# Mutating a nanobody against a RelE/ParE family toxin

The target was a type II toxin-antitoxin system RelE/ParE family toxin from Planctomycetota.

Target sequence: MSYDVVILRRAEEQLVEIATWISQRSLDGAARWLDAFDAATHQLRENPLNSSLAPEDEFVETEIRHVFFRTRRGATYRAIFTIIDREVRVLQVRGPGQSLVRPEDLPK

Starting nanobody (both chains numbered sequentially): QVQLVESGGGLVQAGGSLRLSCAASGSVSNIRWMGWYRQAPGKQRELVAAIVFGRVTLYADSVKGRFTLSRDNAKNTVYLQMNSLKPEDTAVYYCNVQSLERYWGQGTQVTVSS

Modelled complex:
Amino acid sequence: MSYDVVILRRAEEQLVEIATWISQRSLDGAARWLDAFDAATHQLRENPLNSSLAPEDEFVETEIRHVFFRTRRGATYRAIFTIIDREVRVLQVRGPGQSLVRPEDLPK
Amino acid sequence: QVQLVESGGGLVQAGGSLRLSCAASGSVSNIRWMGWYRQAPGKQRELVAAIVFGRVTLYADSVKGRFTLSRDNAKNTVYLQMNSLKPEDTAVYYCNVQSLERYWGQGTQVTVSS
């Protein structure tokens, strides 16, 4: 009934980079931020179609969606994903002010 | 279902060393976070050290240079080498693994006497 959530290599790299950056200011903040990401992926396990289409969806034929997550005092991030069969594939993670993912970095 | 088995705690004099281990077993895939928290009596649980996606190790400032976290990827096991132990390191140490869900071990007591 639920979906499998798979974090692809580029998204994993971005999660590590962001968590490391946050940890330089607050180790607990990095932990809470990763918990917020995990909560978002839990929502995707149950109902990924409830998440809206991402702006990137307009650049490619593959359906691209996103889900937002944040800590109480932190900026809002978004996880960009696609759905293939029963898998939610997390493609990238974007922070505030970041440009859209370029079409060449999205699945065809 | 993930099961965490912790070991290596005990009583040690200040300046001494202990090595904690935590083995994760069961349906373990896509581990995103694996590490150690601790909780002293009357205090909140705090992060001690963790490996994020098997790539970067984060440490609390209070343990940097004294504690080393390492991982045996083949066994899904993390080790916390604790050197130069101080009485303020006395706490119950909990293993924590996060995949799609967060799992906690039962805790292992570390007591550092002066």
């Amino acid at each position: 009934m639920s979906y499998d959530v798979v974090i692809l290599r580029r998204a994993e790299e971005q999660l590590v980079e962001i968590a490391t950056w946050i940890s330089q200011r607050s180790l607990d903040g990095a932990a809470r931020w990763l918990d917020a990401f995990d909560a978002a992926t839990h929502q995707l396990r149950e109902n990924p179609l409830n998440s809206s289409l991402a702006p990137e969806d307009e650049f490619v034929e593959t359906e691209i969606r996103h889900v937002f997550f944040r800590t109480r005092r932190g900026a809002t991030y978004r996880a960009i994903f696609t759905i293939i069969d029963r898998e939610v594939r997390v493609l990238q993670v974007r922070g505030p002010g970041q440009s859209l993912v370029r079409p060449e970095d999205l699945p065809k | 279902q993930v099961q965490l088995v912790e070991s290596g705690g005990g009583l040690v004099q200040a300046g001494g060393s202990l090595r904690l281990s935590c083995a994760a077993s069961g349906s373990v895939s896509n581990i995103r976070w694996m590490g150690w928290y601790r909780q002293a009596p009357g205090k909140q649980r705090e992060l001690v050290a963790a490996i994020v996606f098997g790539r970067v190790t984060l440490y609390a400032d209070s343990v940097k240079g004294r504690f080393t976290l390492s991982r045996d990827n083949a066994k899904n096991t993390v080790y916390l080498q604790m050197n130069s132990l101080k009485p303020e390191d006395t706490a119950v140490y909990y293993c924590n693994v996060q995949s799609l869900e967060r799992y906690w071990g039962q805790g292992t007591q570390v007591t550092v006497s002066s």

All structures and binding outcomes described here were predicted by computation, and none was measured.

## 1. Leu100Ala

The Leu100Ala mutant's affinity was estimated to be far higher than that of the starting design. In CDR3, leucine had packed against the target's Arg45, whereas alanine met that residue through a backbone hydrogen bond. A smaller side chain may have let the loop settle closer. This mutant became the working design.

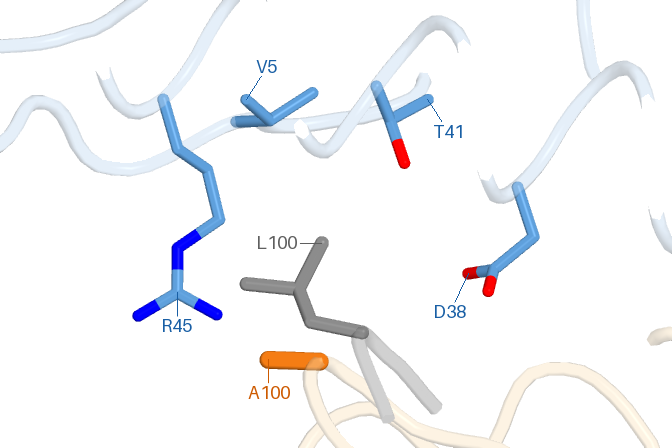
Leu100Ala near target Val5, Asp38, Thr41 and Arg45, with the old side chain gray, the new one orange and target residues blue. Only one of the repeated predictions is pictured each time, with dashes for its possible hydrogen bonds; the description keeps to bonds found in a majority of the models.

## 2. Gly54Asp and Glu101Asp

There was reason to expect that Gly54Asp and Glu101Asp together made binding stronger. Position 54, in CDR2, had no steady target contact before or after, while the shorter acid at CDR3 position 101 kept the salt bridge to the target's Arg45. These contacts did not explain the gain, and neither mutation could be credited alone. Both were carried forward.

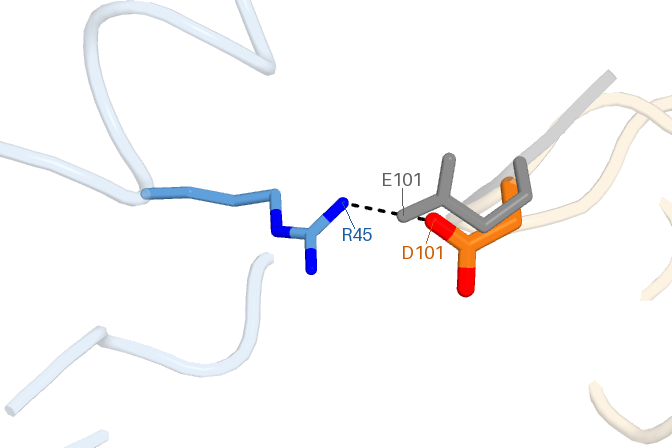
Glu101Asp beside target Arg45.

## 3. Ala100Pro

Ala100Pro was predicted to destabilize the complex greatly. The backbone hydrogen bond to the target's Arg45 disappeared, and the binder's Arg32 lost its hold on target Thr41. Proline's ring restricts the backbone and probably kept the loop from its bonding position. Alanine was retained.

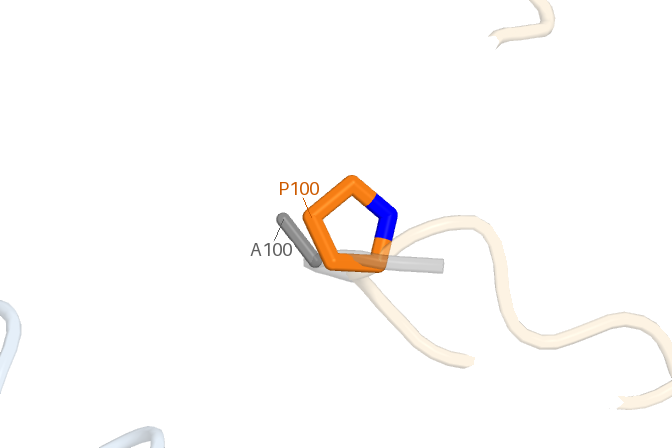
Ala100Pro, with no target residue close enough to be drawn.

## 4. Arg32Ile

The Arg32Ile mutant's estimated affinity fell far below that of the working design. This CDR1 arginine had packed against the target's Ile7 and Thr41, hydrogen-bonded to Thr41 and formed a salt bridge with Asp38. Isoleucine, short and uncharged, merely rested against Asp38, and the bridge from binder Asp101 to target Arg45 also broke. The site appeared to need arginine's reach and polar tip, and the mutation was discarded.

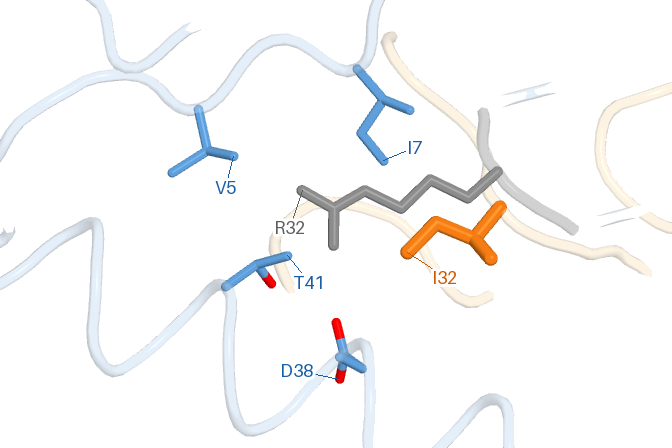
Arg32Ile among target Val5, Ile7, Asp38 and Thr41.

## 5. Arg102Asn

Arg102Asn was expected to make binding much weaker. Arginine at this CDR3 position had formed a salt bridge with the target's Asp35, but the shorter, neutral asparagine found no lasting partner. The binder's Gln98 gained a hydrogen bond to Asp35, apparently a poor substitute for the charge pair. Arginine stayed.

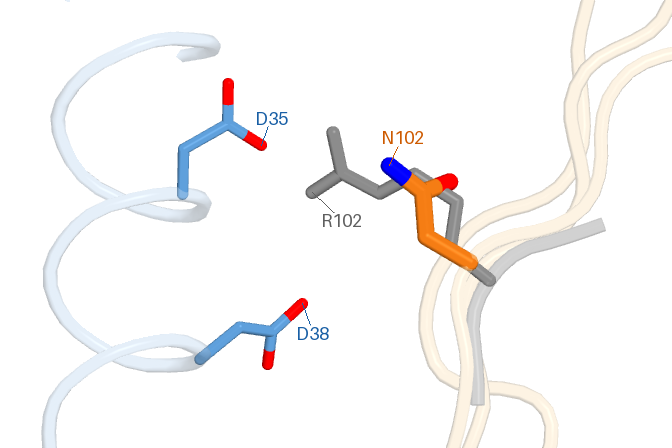
Arg102Asn near target Asp35 and Asp38.

## 6. Leu58Ser

The predicted outcome of Leu58Ser was a much less stable complex. This CDR2 leucine had lain against Thr20 and Leu27 on the target's helical surface, while serine reached only Leu27. A small polar group probably covered this patch poorly, and binder Arg32 also lost contact with target Thr41. Leucine was kept.

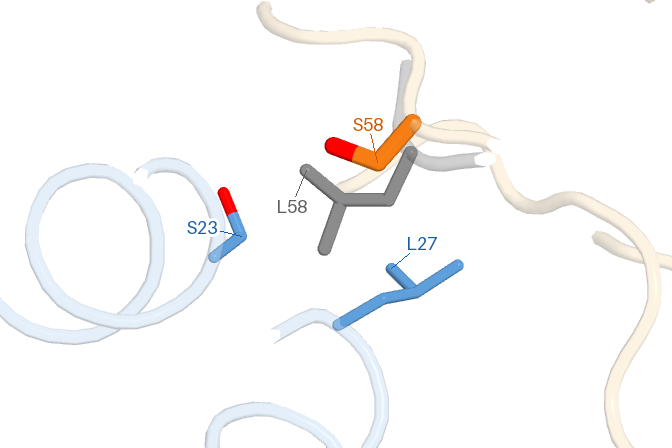
Leu58Ser near target Ser23 and Leu27, with the old binder laid onto the new pose.

## 7. Phe53Val and Leu58Trp

With Phe53Val and Leu58Trp together, affinity was estimated to be far lower than that of the working design. In CDR2, Phe53 had packed against the target's Ile7, Glu12, Leu15 and Val16, and Leu58 against Thr20 and Leu27. The mutant could not be placed reliably on the target. Valine may have left a gap, or tryptophan may have crowded its site, but the effects could not be separated. Neither was adopted.

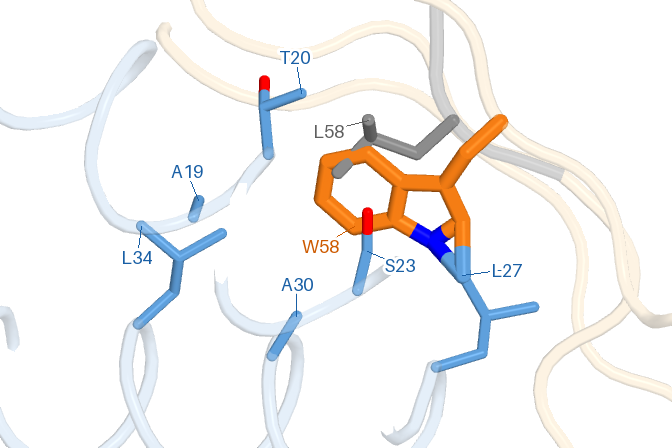
Leu58Trp near target Ala19, Thr20, Ser23, Leu27, Ala30 and Leu34.

## 8. Val56Leu

There was reason to expect weaker binding from Val56Leu. Valine in CDR2 had sat against the target's Val16, whereas the longer leucine lay farther along the helix, on Ala19 and Thr20. Binder Arg55 lost its salt bridge to target Glu12, and framework Leu47 its backbone hydrogen bond to target Asp28. The added length seemed to disturb the fit, and valine remained.

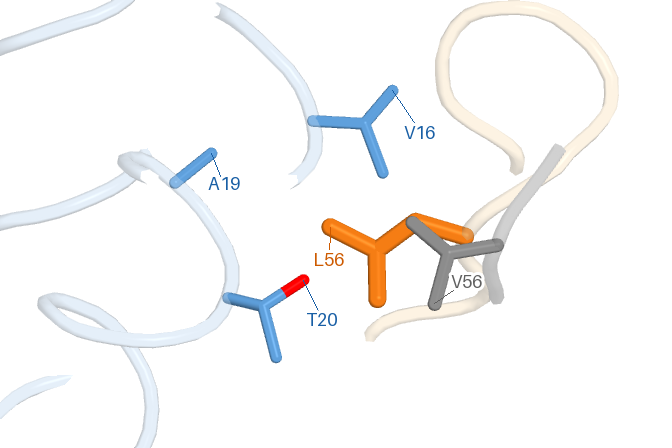
Val56Leu beside target Val16, Ala19 and Thr20.

## 9. Ala100Ser

Ala100Ser left the predicted stability of the complex about the same. Serine preserved the backbone hydrogen bond to the target's Arg45 and added one to His42, without evident benefit. Taken with leucine and proline, this suggested that a small residue with an unconstrained backbone suited the position. The working design kept alanine.

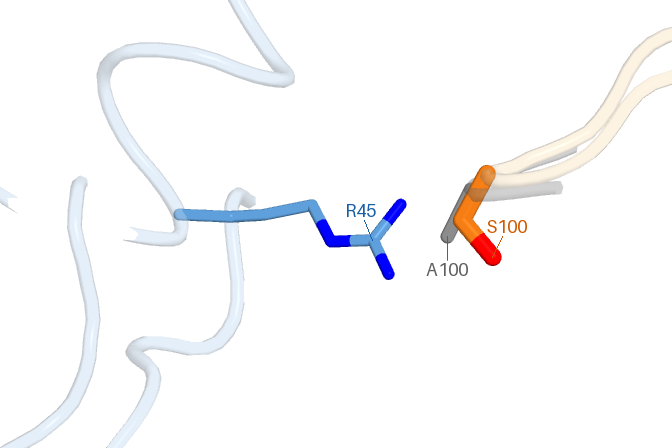
Ala100Ser beside target Arg45.

## 10. Arg55Gly

The Arg55Gly mutant's affinity was estimated to be lower than that of the working design. This CDR2 arginine had paired with the target's Glu12 and packed against Val16. Glycine, having no side chain, did neither, which plausibly accounted for the decline. The bond from binder Leu47 to target Asp28 was lost too, and the mutation was dropped.

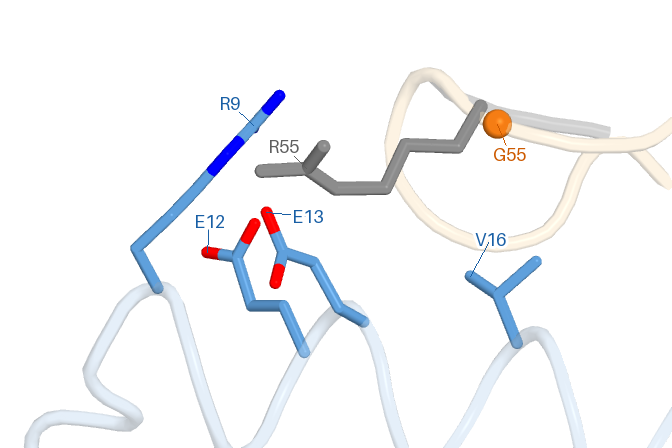
Arg55Gly near target Arg9, Glu12, Glu13 and Val16.

## 11. Arg55Pro

Arg55Pro was expected to weaken binding severely. Like glycine, proline had no charge to offer the target's Glu12, but here no dependable binding pose emerged. Its ring may also have distorted CDR2, which carried the packing residues Phe53 and Val56. Arginine was again retained.

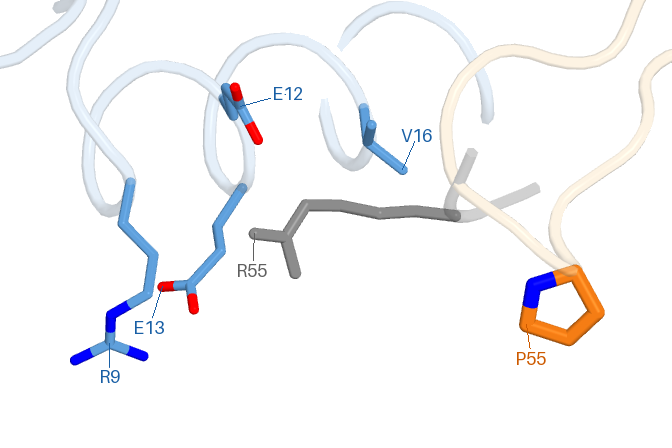
Arg55Pro laid onto the earlier design's pose, near target Arg9, Glu12, Glu13 and Val16.

## 12. Gln98His

In the prediction, Gln98His destabilized the complex. Glutamine in CDR3 had both hydrogen-bonded to the target's Asp38 and packed against it. Histidine kept only the hydrogen bond, and binder Arg32 stopped packing against target Thr41. The rigid ring may have fitted this space less well, and it was not carried forward.

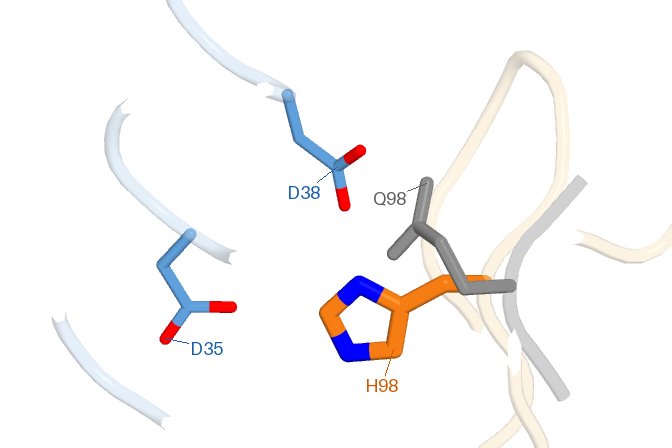
Gln98His near target Asp35 and Asp38.

## 13. Arg102Leu

The affinity estimated for Arg102Leu was far below that of the working design. Leucine could not replace the salt bridge to the target's Asp35, and the mutant had no credible bound pose. As with asparagine, removing positive charge opposite an acidic surface seemed costly. The mutation was set aside.

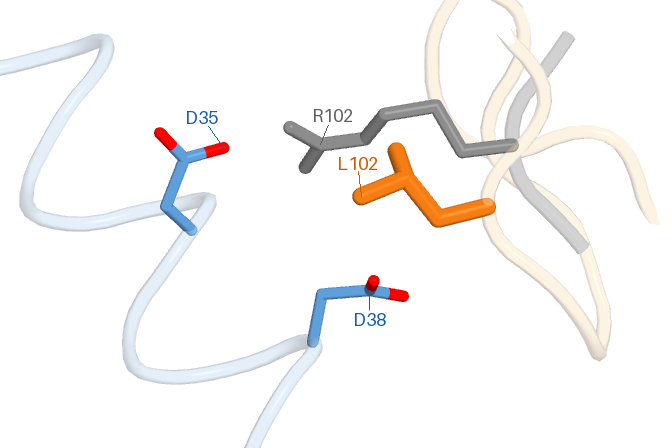
Arg102Leu near target Asp35 and Asp38.

## 14. Arg102Lys

There was reason to expect that Arg102Lys made binding neither stronger nor weaker. Lysine maintained the salt bridge to the target's Asp35. Since both neutral replacements had fared badly, a long, positively charged side chain appeared to matter more than arginine's particular shape. The working design was unchanged.

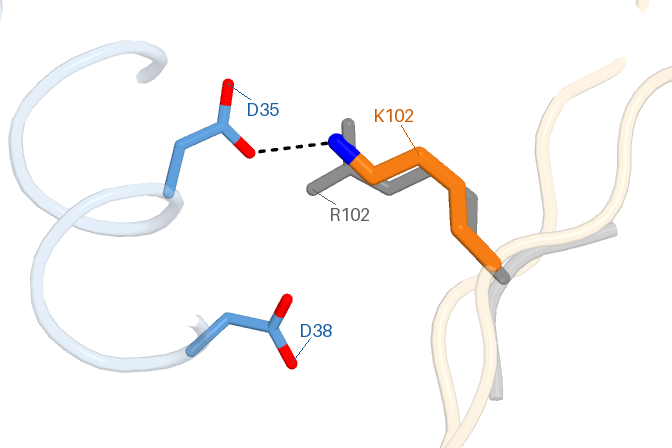
Arg102Lys near target Asp35 and Asp38.

## 15. Phe53Met

The computed outcome of Phe53Met was a sharply destabilized complex. Methionine still touched the target's Glu12, Leu15 and Val16 but missed Ile7, and binder Arg32 and Trp33 lost contact with target Thr41 and Asp38, respectively. A flexible chain, although hydrophobic, seemed unable to span helix and strand as the broad aromatic ring had. Phenylalanine stayed.

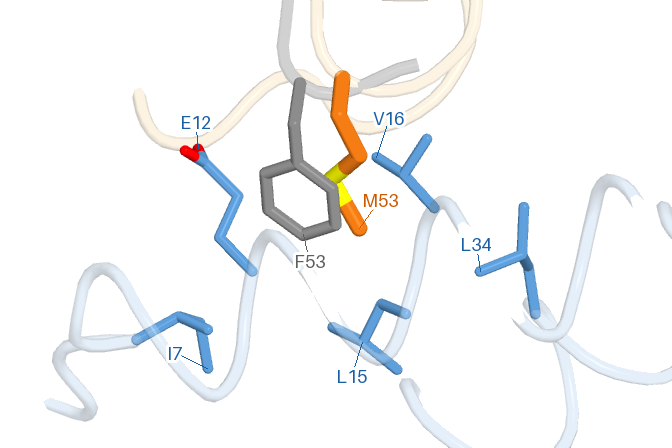
Phe53Met among target Ile7, Glu12, Leu15, Val16 and Leu34.

## 16. Gln98Val

The Gln98Val mutant's affinity was estimated to be higher than that of the working design. Valine gave up the hydrogen bond to the target's Asp38 and only grazed that residue. In CDR1, however, Arg32 gained a hydrogen bond to the backbone of target Val5, though it no longer packed against Thr41, and Trp33 gained packing against target Phe37. Compact valine may have given these neighbors room that glutamine and histidine had not. The mutation was kept.

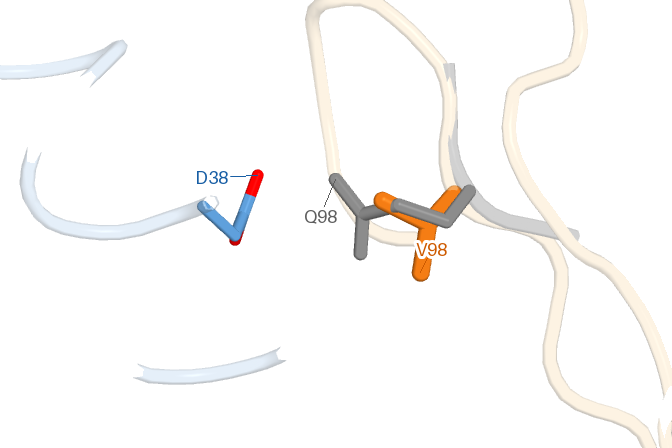
Gln98Val beside target Asp38.

## The final design and what the target favored

The best design combined Gly54Asp, Gln98Val, Leu100Ala and Glu101Asp. It was predicted to bind far more strongly than the starting nanobody, with a confidently modelled interface.

Final sequence: QVQLVESGGGLVQAGGSLRLSCAASGSVSNIRWMGWYRQAPGKQRELVAAIVFDRVTLYADSVKGRFTLSRDNAKNTVYLQMNSLKPEDTAVYYCNVVSADRYWGQGTQVTVSS

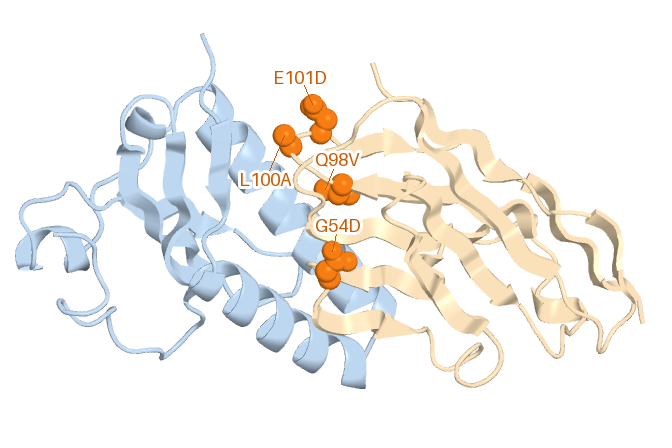
The whole final complex, with the target pale blue, the binder pale orange and side chains that differ from the start as orange spheres.

The predictions favored long, positive side chains opposite the target's acids: binder Arg32 at Asp38, Arg55 at Glu12, and arginine or lysine at position 102 near Asp35. Binder Asp101 supplied the reverse pairing with target Arg45.

They also favored closely fitted hydrophobic groups: the binder's aromatic Phe53 across target Ile7, Leu15 and Val16, its compact Val56 on Val16, and its Leu58 on Leu27. Binder Trp33 and Leu47 added packing but were never varied. In CDR3, small residues did best, with valine at 98 and alanine or serine at 100.

The changes to avoid, by these predictions, were removing the positive charges, placing proline at 55 or 100, replacing the ring at 53, lengthening the side chain at 56, and putting a small polar residue at 58.